# Editing a nanobody against a bacterial DUF2185 domain-containing protein

Target: MEENKLIPFTDAPDTAVITCCHVTDDGAPVLYVSHDEDDGMWQFLCGGEHSEDEARIVSLRYIYELDHSVGLLKDMPCGSYAERESPAEEWIVNG

Starting nanobody, numbered sequentially: QVQLQESGGGLVQAGGSLRLSCAASGTISSSYLMGWYRQAPGKEREFVATIFWDEYTHYADSVKGRFTISRDNAKNTVYLQMNSLKPEDTAVYYCAVIEFLGRRFRRKPSYWGQGTQVTVSS

Structure prediction before any mutation:
Amino acid sequence: MEENKLIPFTDAPDTAVITCCHVTDDGAPVLYVSHDEDDGMWQFLCGGEHSEDEARIVSLRYIYELDHSVGLLKDMPCGSYAERESPAEEWIVNG
Amino acid sequence: QVQLQESGGGLVQAGGSLRLSCAASGTISSSYLMGWYRQAPGKEREFVATIFWDEYTHYADSVKGRFTISRDNAKNTVYLQMNSLKPEDTAVYYCAVIEFLGRRFRRKPSYWGQGTQVTVSS
């Protein structure tokens, strides 16, 4: 990957975000994204069932480089979330 | 069970600095987070900062660049260094233990300290 210092989000690339071990370790696609109102954090999850010990903290850059399609959600306001059935489907934003 | 004790609050002029401490007694699971919230008079308690595993941190936009959260695991203590303080930072500051809740990892503050007053005069 060439020098890609910028990501489409206004948040810095080293911003801490929440994901799950299914995304980081098991190759599961990102199917659920939220921009949470209570603390303003972003989450990028596989969309399945989780126990609490399956949470992982990574950089926003890590997630974007894993799946550029999350960049389509860059303008999602706090309190909204998006889901899709598969990587081939469009995001459905709810909020 | 966990008990949290904040200290370090006080009165400071705008532009000044304060360092808050939160000592935890008892055992906190490594999967729990610690953080700071604040409540100004007549307002709801609002998020300030969270510290995660290792050195990951997260801040509310209103304090980003001015406040720094850190942790000393040997002392079981979390700190909030507050620089460039503004009158709108006036509030009671609460330390919290934060759990992940449910399959979507909602952050739920579950244990709170008693709070420490920070007052910033102009």

All structures and effects here are computed predictions and may not reflect real binding.

## Y to E at position 56, R to Q at 107

Q: The starting nanobody is our first template. Its Y56 (CDR2) contacts target A16, I57 and V58; its R107 (CDR3) contacts target I18 and salt-bridges D36 and D39. Does this variant hold on more tightly?

A: Seemingly not; its predicted grip loosens greatly, with no reliable pose. Burying charge or losing salt bridges could be responsible.

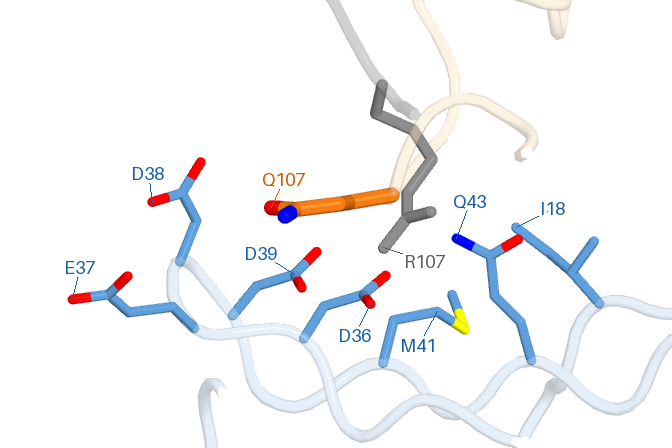
R to Q at 107 near target D36 and D39 (old side chain gray, new orange, target blue). The close-ups each come from a single predicted structure, whose polar contacts are dashed; only those that persist from model to model count as bonds in the text.

## Y to L at position 56

Q: Binder Y56 covers target A16, I57 and V58. Is leucine bad news for binding?

A: Neither good nor bad, the model suggests. L56 keeps those contacts and adds target S59, so an aromatic ring seems unnecessary. The template stays.

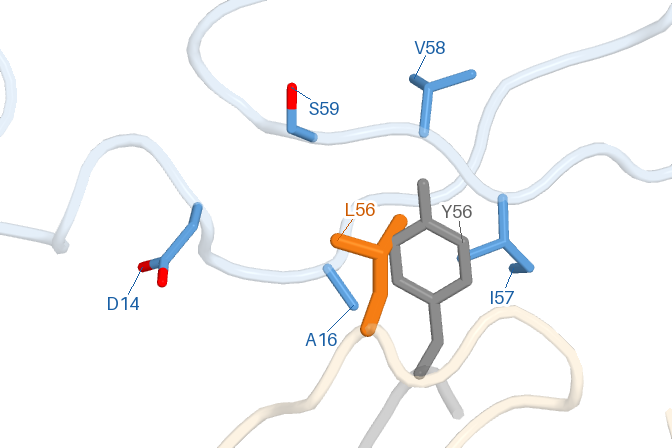
Y to L at 56 near target A16 and I57.

## F to I at position 52, Y to K at 56, F to R at 100, R to Y at 104

Q: Binder F52 touches target M41 and I57, Y56 the A16 patch, F100 target I18 and A55, and R104 target Y32, Q43 and E83. Do these edits tighten or loosen the modelled complex?

A: They loosen it drastically, leaving no dependable pose. Charges on hydrophobic patches are plausible causes, though none is isolated.

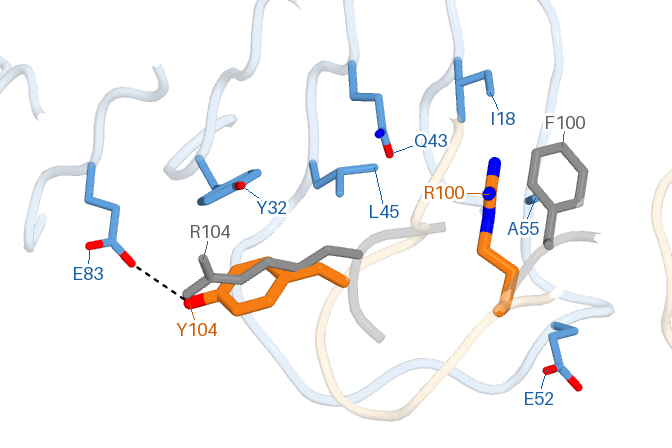
R to Y at 104 and F to R at 100 near target Y32 and I18.

## Y to R at position 56, F to N at 100

Q: Both binder rings cover hydrophobic target residues, including I57 and I18. Do these edits leave predicted binding intact?

A: No, they impair it severely. No convincing pose emerges, probably because polar groups replace nonpolar packing.

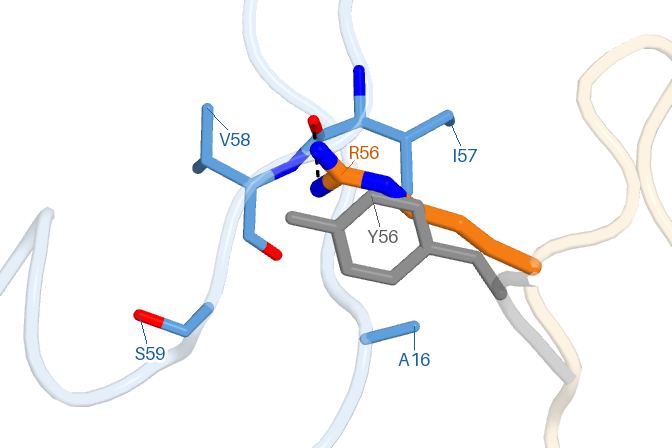
Y to R at 56 near target I57 and V58.

## F to D at position 100

Q: Binder F100, in CDR3, rests on target I18 and A55. With aspartate, would the modelled complex be more or less stable?

A: Far less stable, with no trustworthy pose. A carboxylate likely suits neither this greasy patch nor nearby target E52.

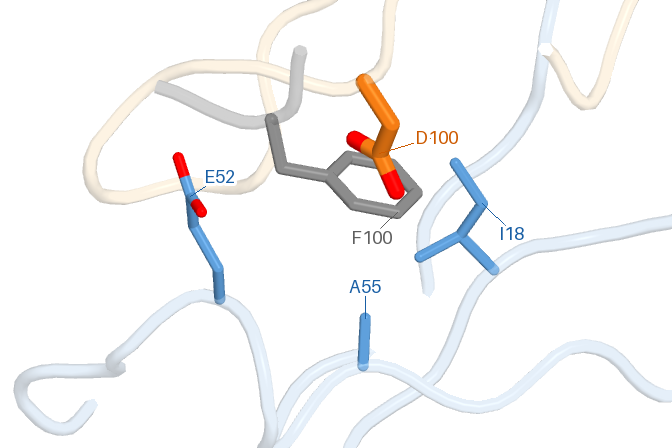
F to D at 100 near target I18, E52 and A55.

## F to L at position 100

Q: Does replacing the same binder ring over target I18 and A55 with leucine give a tighter hold?

A: Seemingly not; the predicted grip stays similar. L100 only grazes target E52 and A55, suggesting that nonpolar character matters more than close packing. The template stays.

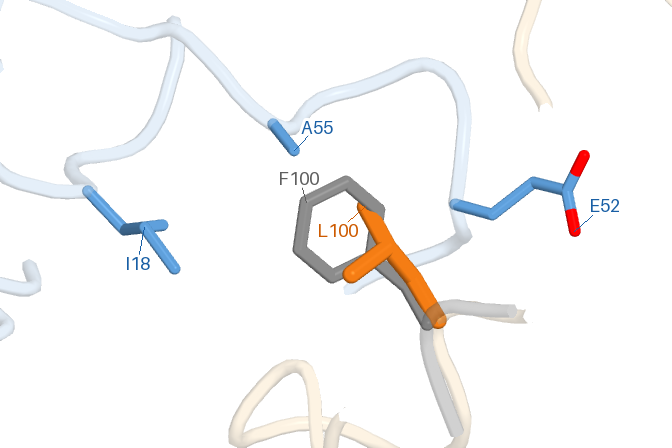
F to L at 100 near target E52 and A55.

## F to L at position 52, Y to T at 56, F to L at 100, R to K at 107

Q: The binder's three rings contact target M41, I57 and I18, while R107 pairs with target D36 and D39. Are these edits bad news?

A: Yes, very bad news for predicted binding; no credible pose remains. L100 is tolerated alone, so suspicion falls on the others.

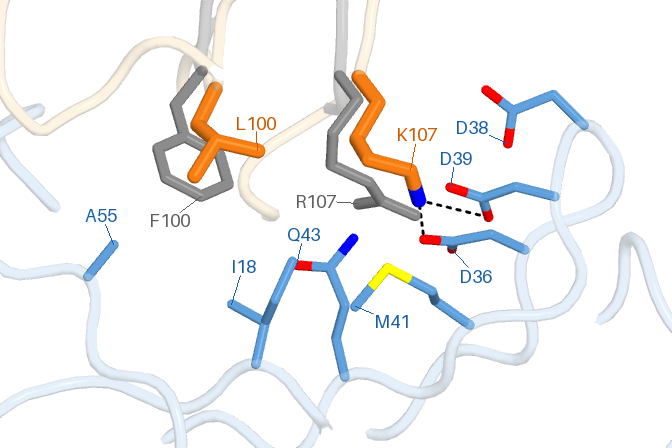
R to K at 107 and F to L at 100 near target D36 and I18.

## D to N at position 54

Q: Binder D54, in CDR2, has no lasting target contact. Does asparagine tighten or loosen the modelled complex?

A: It tightens it. N54 hydrogen-bonds to the backbone of target I57, probably because an amide can donate a hydrogen where a carboxylate cannot. This becomes the template.

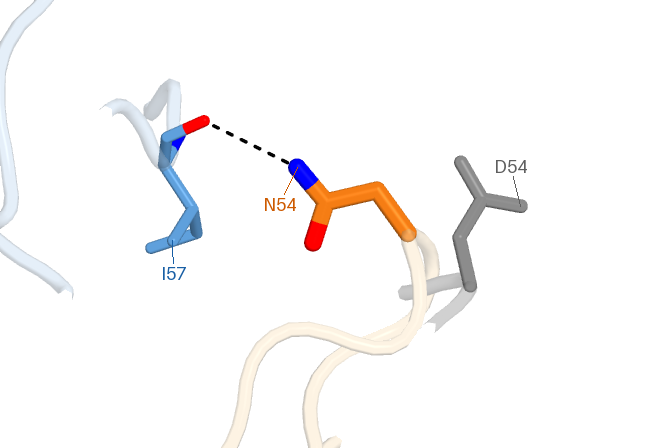
D to N at 54 beside target I57.

## W to E at position 53, Y to L at 56, F to L at 100, L to V at 101

Q: Binder W53 touches target A55 and I57, Y56 and F100 cover their hydrophobic patches, and L101 has no steady partner. Is predicted binding left intact?

A: Yes, and it improves. E53 loses contact, L56 adds target S59, and L100 and V101 only brush the target. Binder F52 and T57 now reach target A16, the latter through a backbone hydrogen bond. CDR2 may sit better, but no single edit earns the credit. All four enter the template.

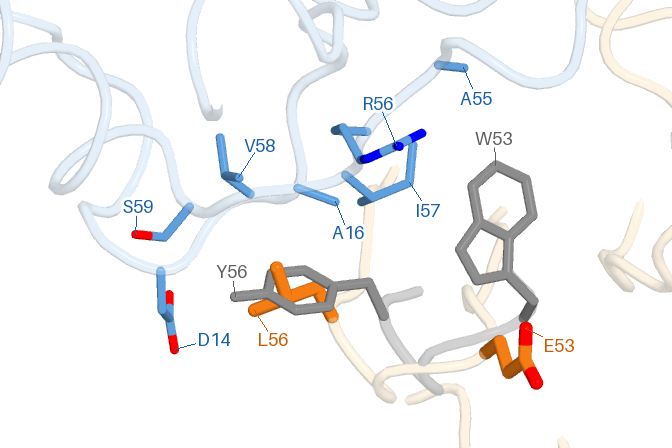
Y to L at 56 and W to E at 53 near target A16 and I57.

## L to Y at position 56, L to F at 100

Q: Binder L56 contacts target A16 and I57 through S59; L100 skims target I18, E52 and A55. Would restoring the rings make the modelled complex more or less stable?

A: Less stable. Y56 keeps the same partners and F100 packs more closely, while binder H58 loses target G40. These contacts hardly explain the decline. The leucines stay.

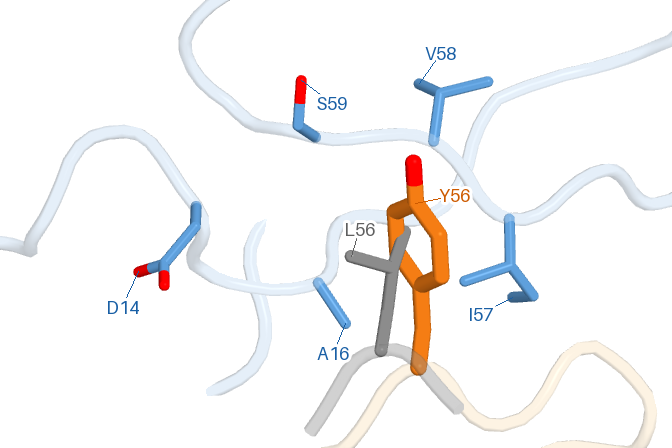
L to Y at 56 near target A16 and S59.

## S to I at position 30, L to G at 33, F to Y at 52, T to S at 57

Q: Binder S30 and L33 (CDR1) lack steady contacts, F52 touches target A16, M41 and I57, and T57 bonds to target A16. Does this variant hold on more tightly?

A: Seemingly not; the predicted grip is similar. Y52 and S57 keep their partners, presumably because ring and backbone are preserved, and the CDR1 positions remain uninvolved. The template stays.

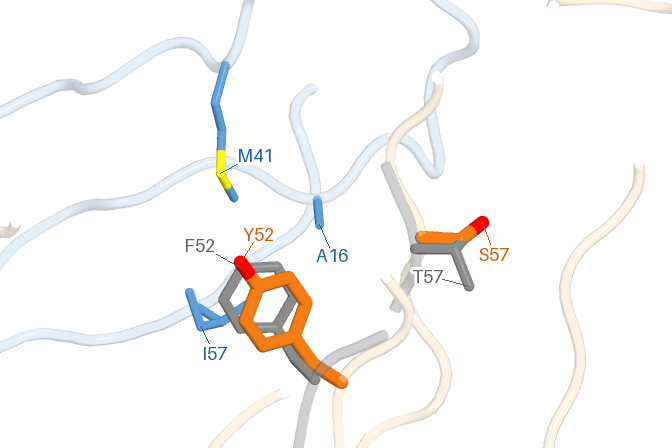
F to Y at 52 and T to S at 57 near target A16 and M41.

## N to H at position 54, H to N at 58, V to P at 101, R to I at 103

Q: Binder N54 bonds to target I57, H58 to the backbone of target D39 and M41, and R103 to target E49 and H50; V101 grazes target E52. Are these edits bad news?

A: Yes, predicted binding suffers badly. Those bonds disappear, as does binder G102's bond to target E52. Their combined loss probably explains the decline.

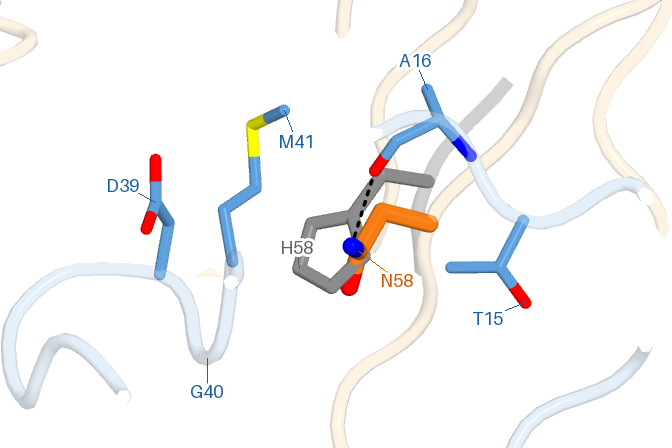
H to N at 58 near target D39 and M41.

## L to P at position 33, R to S at 103

Q: Binder L33 has no steady contact; R103 salt-bridges target E49 and backbone-bonds to H50. Do these edits tighten or loosen the modelled complex?

A: They tighten it. S103 hydrogen-bonds to target E49, keeps the H50 bond, and adds packing and bonding there. A small residue may fit this loop better, though P33, still without contacts, could contribute indirectly. Both enter the template.

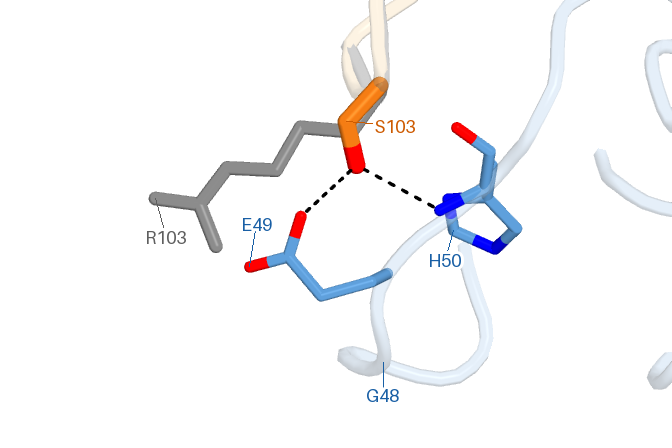
R to S at 103 near target E49 and H50.

## L to I at position 56, G to A at 102

Q: Binder L56 spans target A16 and I57 through S59; G102's backbone bonds to target E52. Is predicted binding left intact?

A: No, it is heavily impaired. I56 retains only target I57, A102 shifts to target S51, and binder N54 and T57 lose their hydrogen bonds. Altered branching or lost glycine flexibility may displace the loops.

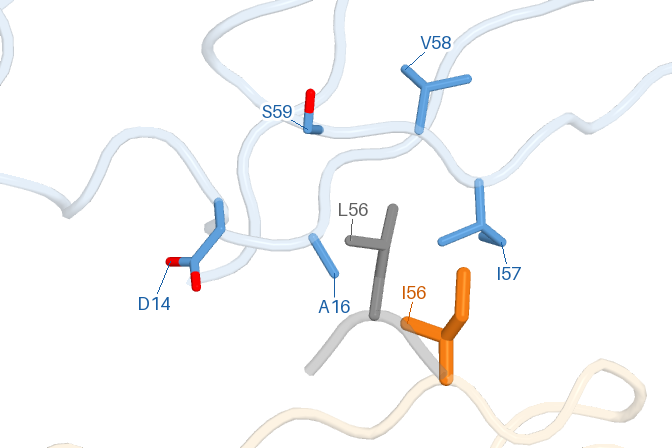
L to I at 56 near target A16 and I57.

## L to I at position 100, G to S at 102, F to N at 105, R to S at 107

Q: Binder L100 and G102 meet target E52, F105 nestles among target I18, L45, H50 and A55, and R107 pairs with target D36 and D39. Would the modelled complex be more or less stable?

A: Much less stable. I100 moves to target I57, S102 scarcely makes contact, N105 and S107 disengage, and binder S103 loses its bonds. CDR3 has probably lost its anchors.

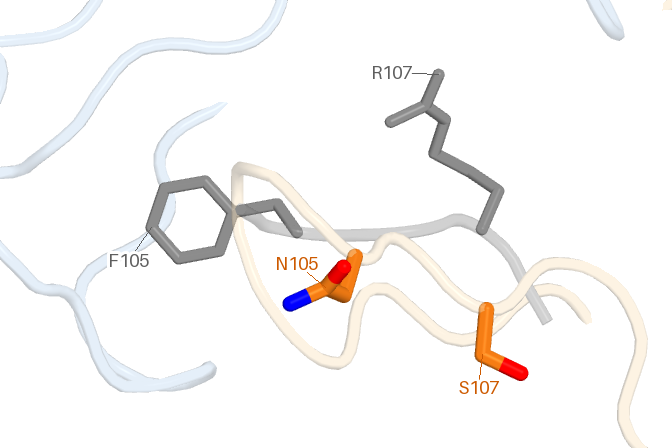
F to N at 105 and R to S at 107, with the old binder overlaid on the new pose.

## R to Y at position 107

Q: Binder R107 contacts target I18 and M41 and salt-bridges D36 and D39. Does tyrosine hold on more tightly?

A: Seemingly not; the predicted grip loosens. Y107 lies against target D39 and M41, but packing apparently cannot replace the salt bridges.

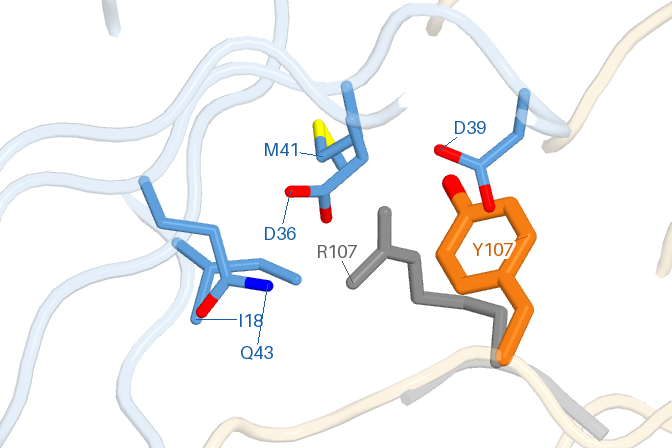
R to Y at 107 near target D36, D39 and M41.

## L to I at position 100, S to D at 103

Q: Binder L100 brushes target I18, E52 and A55; S103 bonds to target E49 and H50. Are these edits bad news?

A: Neither good nor bad in the model. I100 remains in light contact, D103 keeps only packing on target H50, and binder F105 regains target C20. Serine's bonds may therefore be dispensable. The template stays.

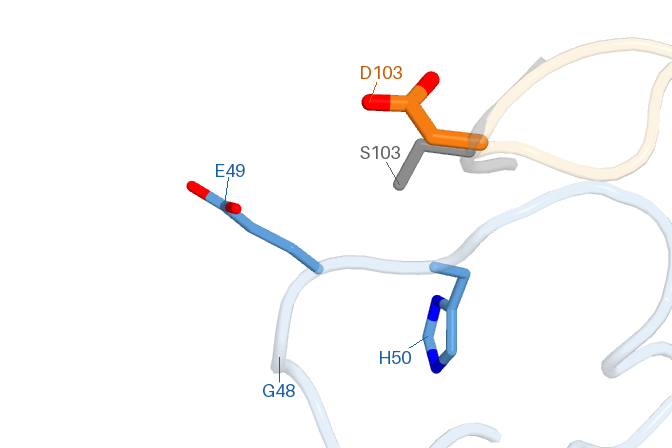
S to D at 103 near target E49 and H50.

## What this target wants

The best design carries P33, E53, N54, L56, L100, V101 and S103, and is predicted to bind far better than the start.

Final nanobody: QVQLQESGGGLVQAGGSLRLSCAASGTISSSYPMGWYRQAPGKEREFVATIFENELTHYADSVKGRFTISRDNAKNTVYLQMNSLKPEDTAVYYCAVIELVGSRFRRKPSYWGQGTQVTVSS

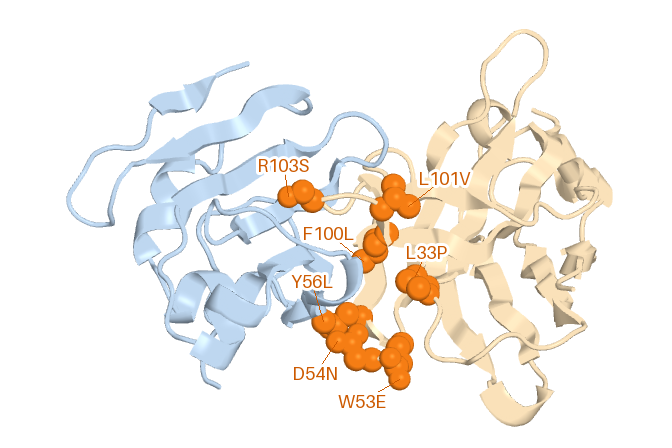
The final complex, with target pale blue, binder pale orange and changed side chains as orange spheres.

In the binder's CDR2, the predictions favor an aromatic at 52 and leucine at 56 over target A16 and I57, with N54, T57 and H58 bonding to target backbone. In CDR3, they favor a nonpolar residue at 100 and arginine at 107 facing target D36 and D39. Serine at 103 works well, though it is not uniquely suitable. G102, R104 and the deeply packed F105 look worth keeping, although they are only ever changed alongside other positions.

The predictions argue against aspartate at 100, giving up R107's salt bridges, and combinations that put polar residues at 56 or 105 or strip away the backbone hydrogen bonds.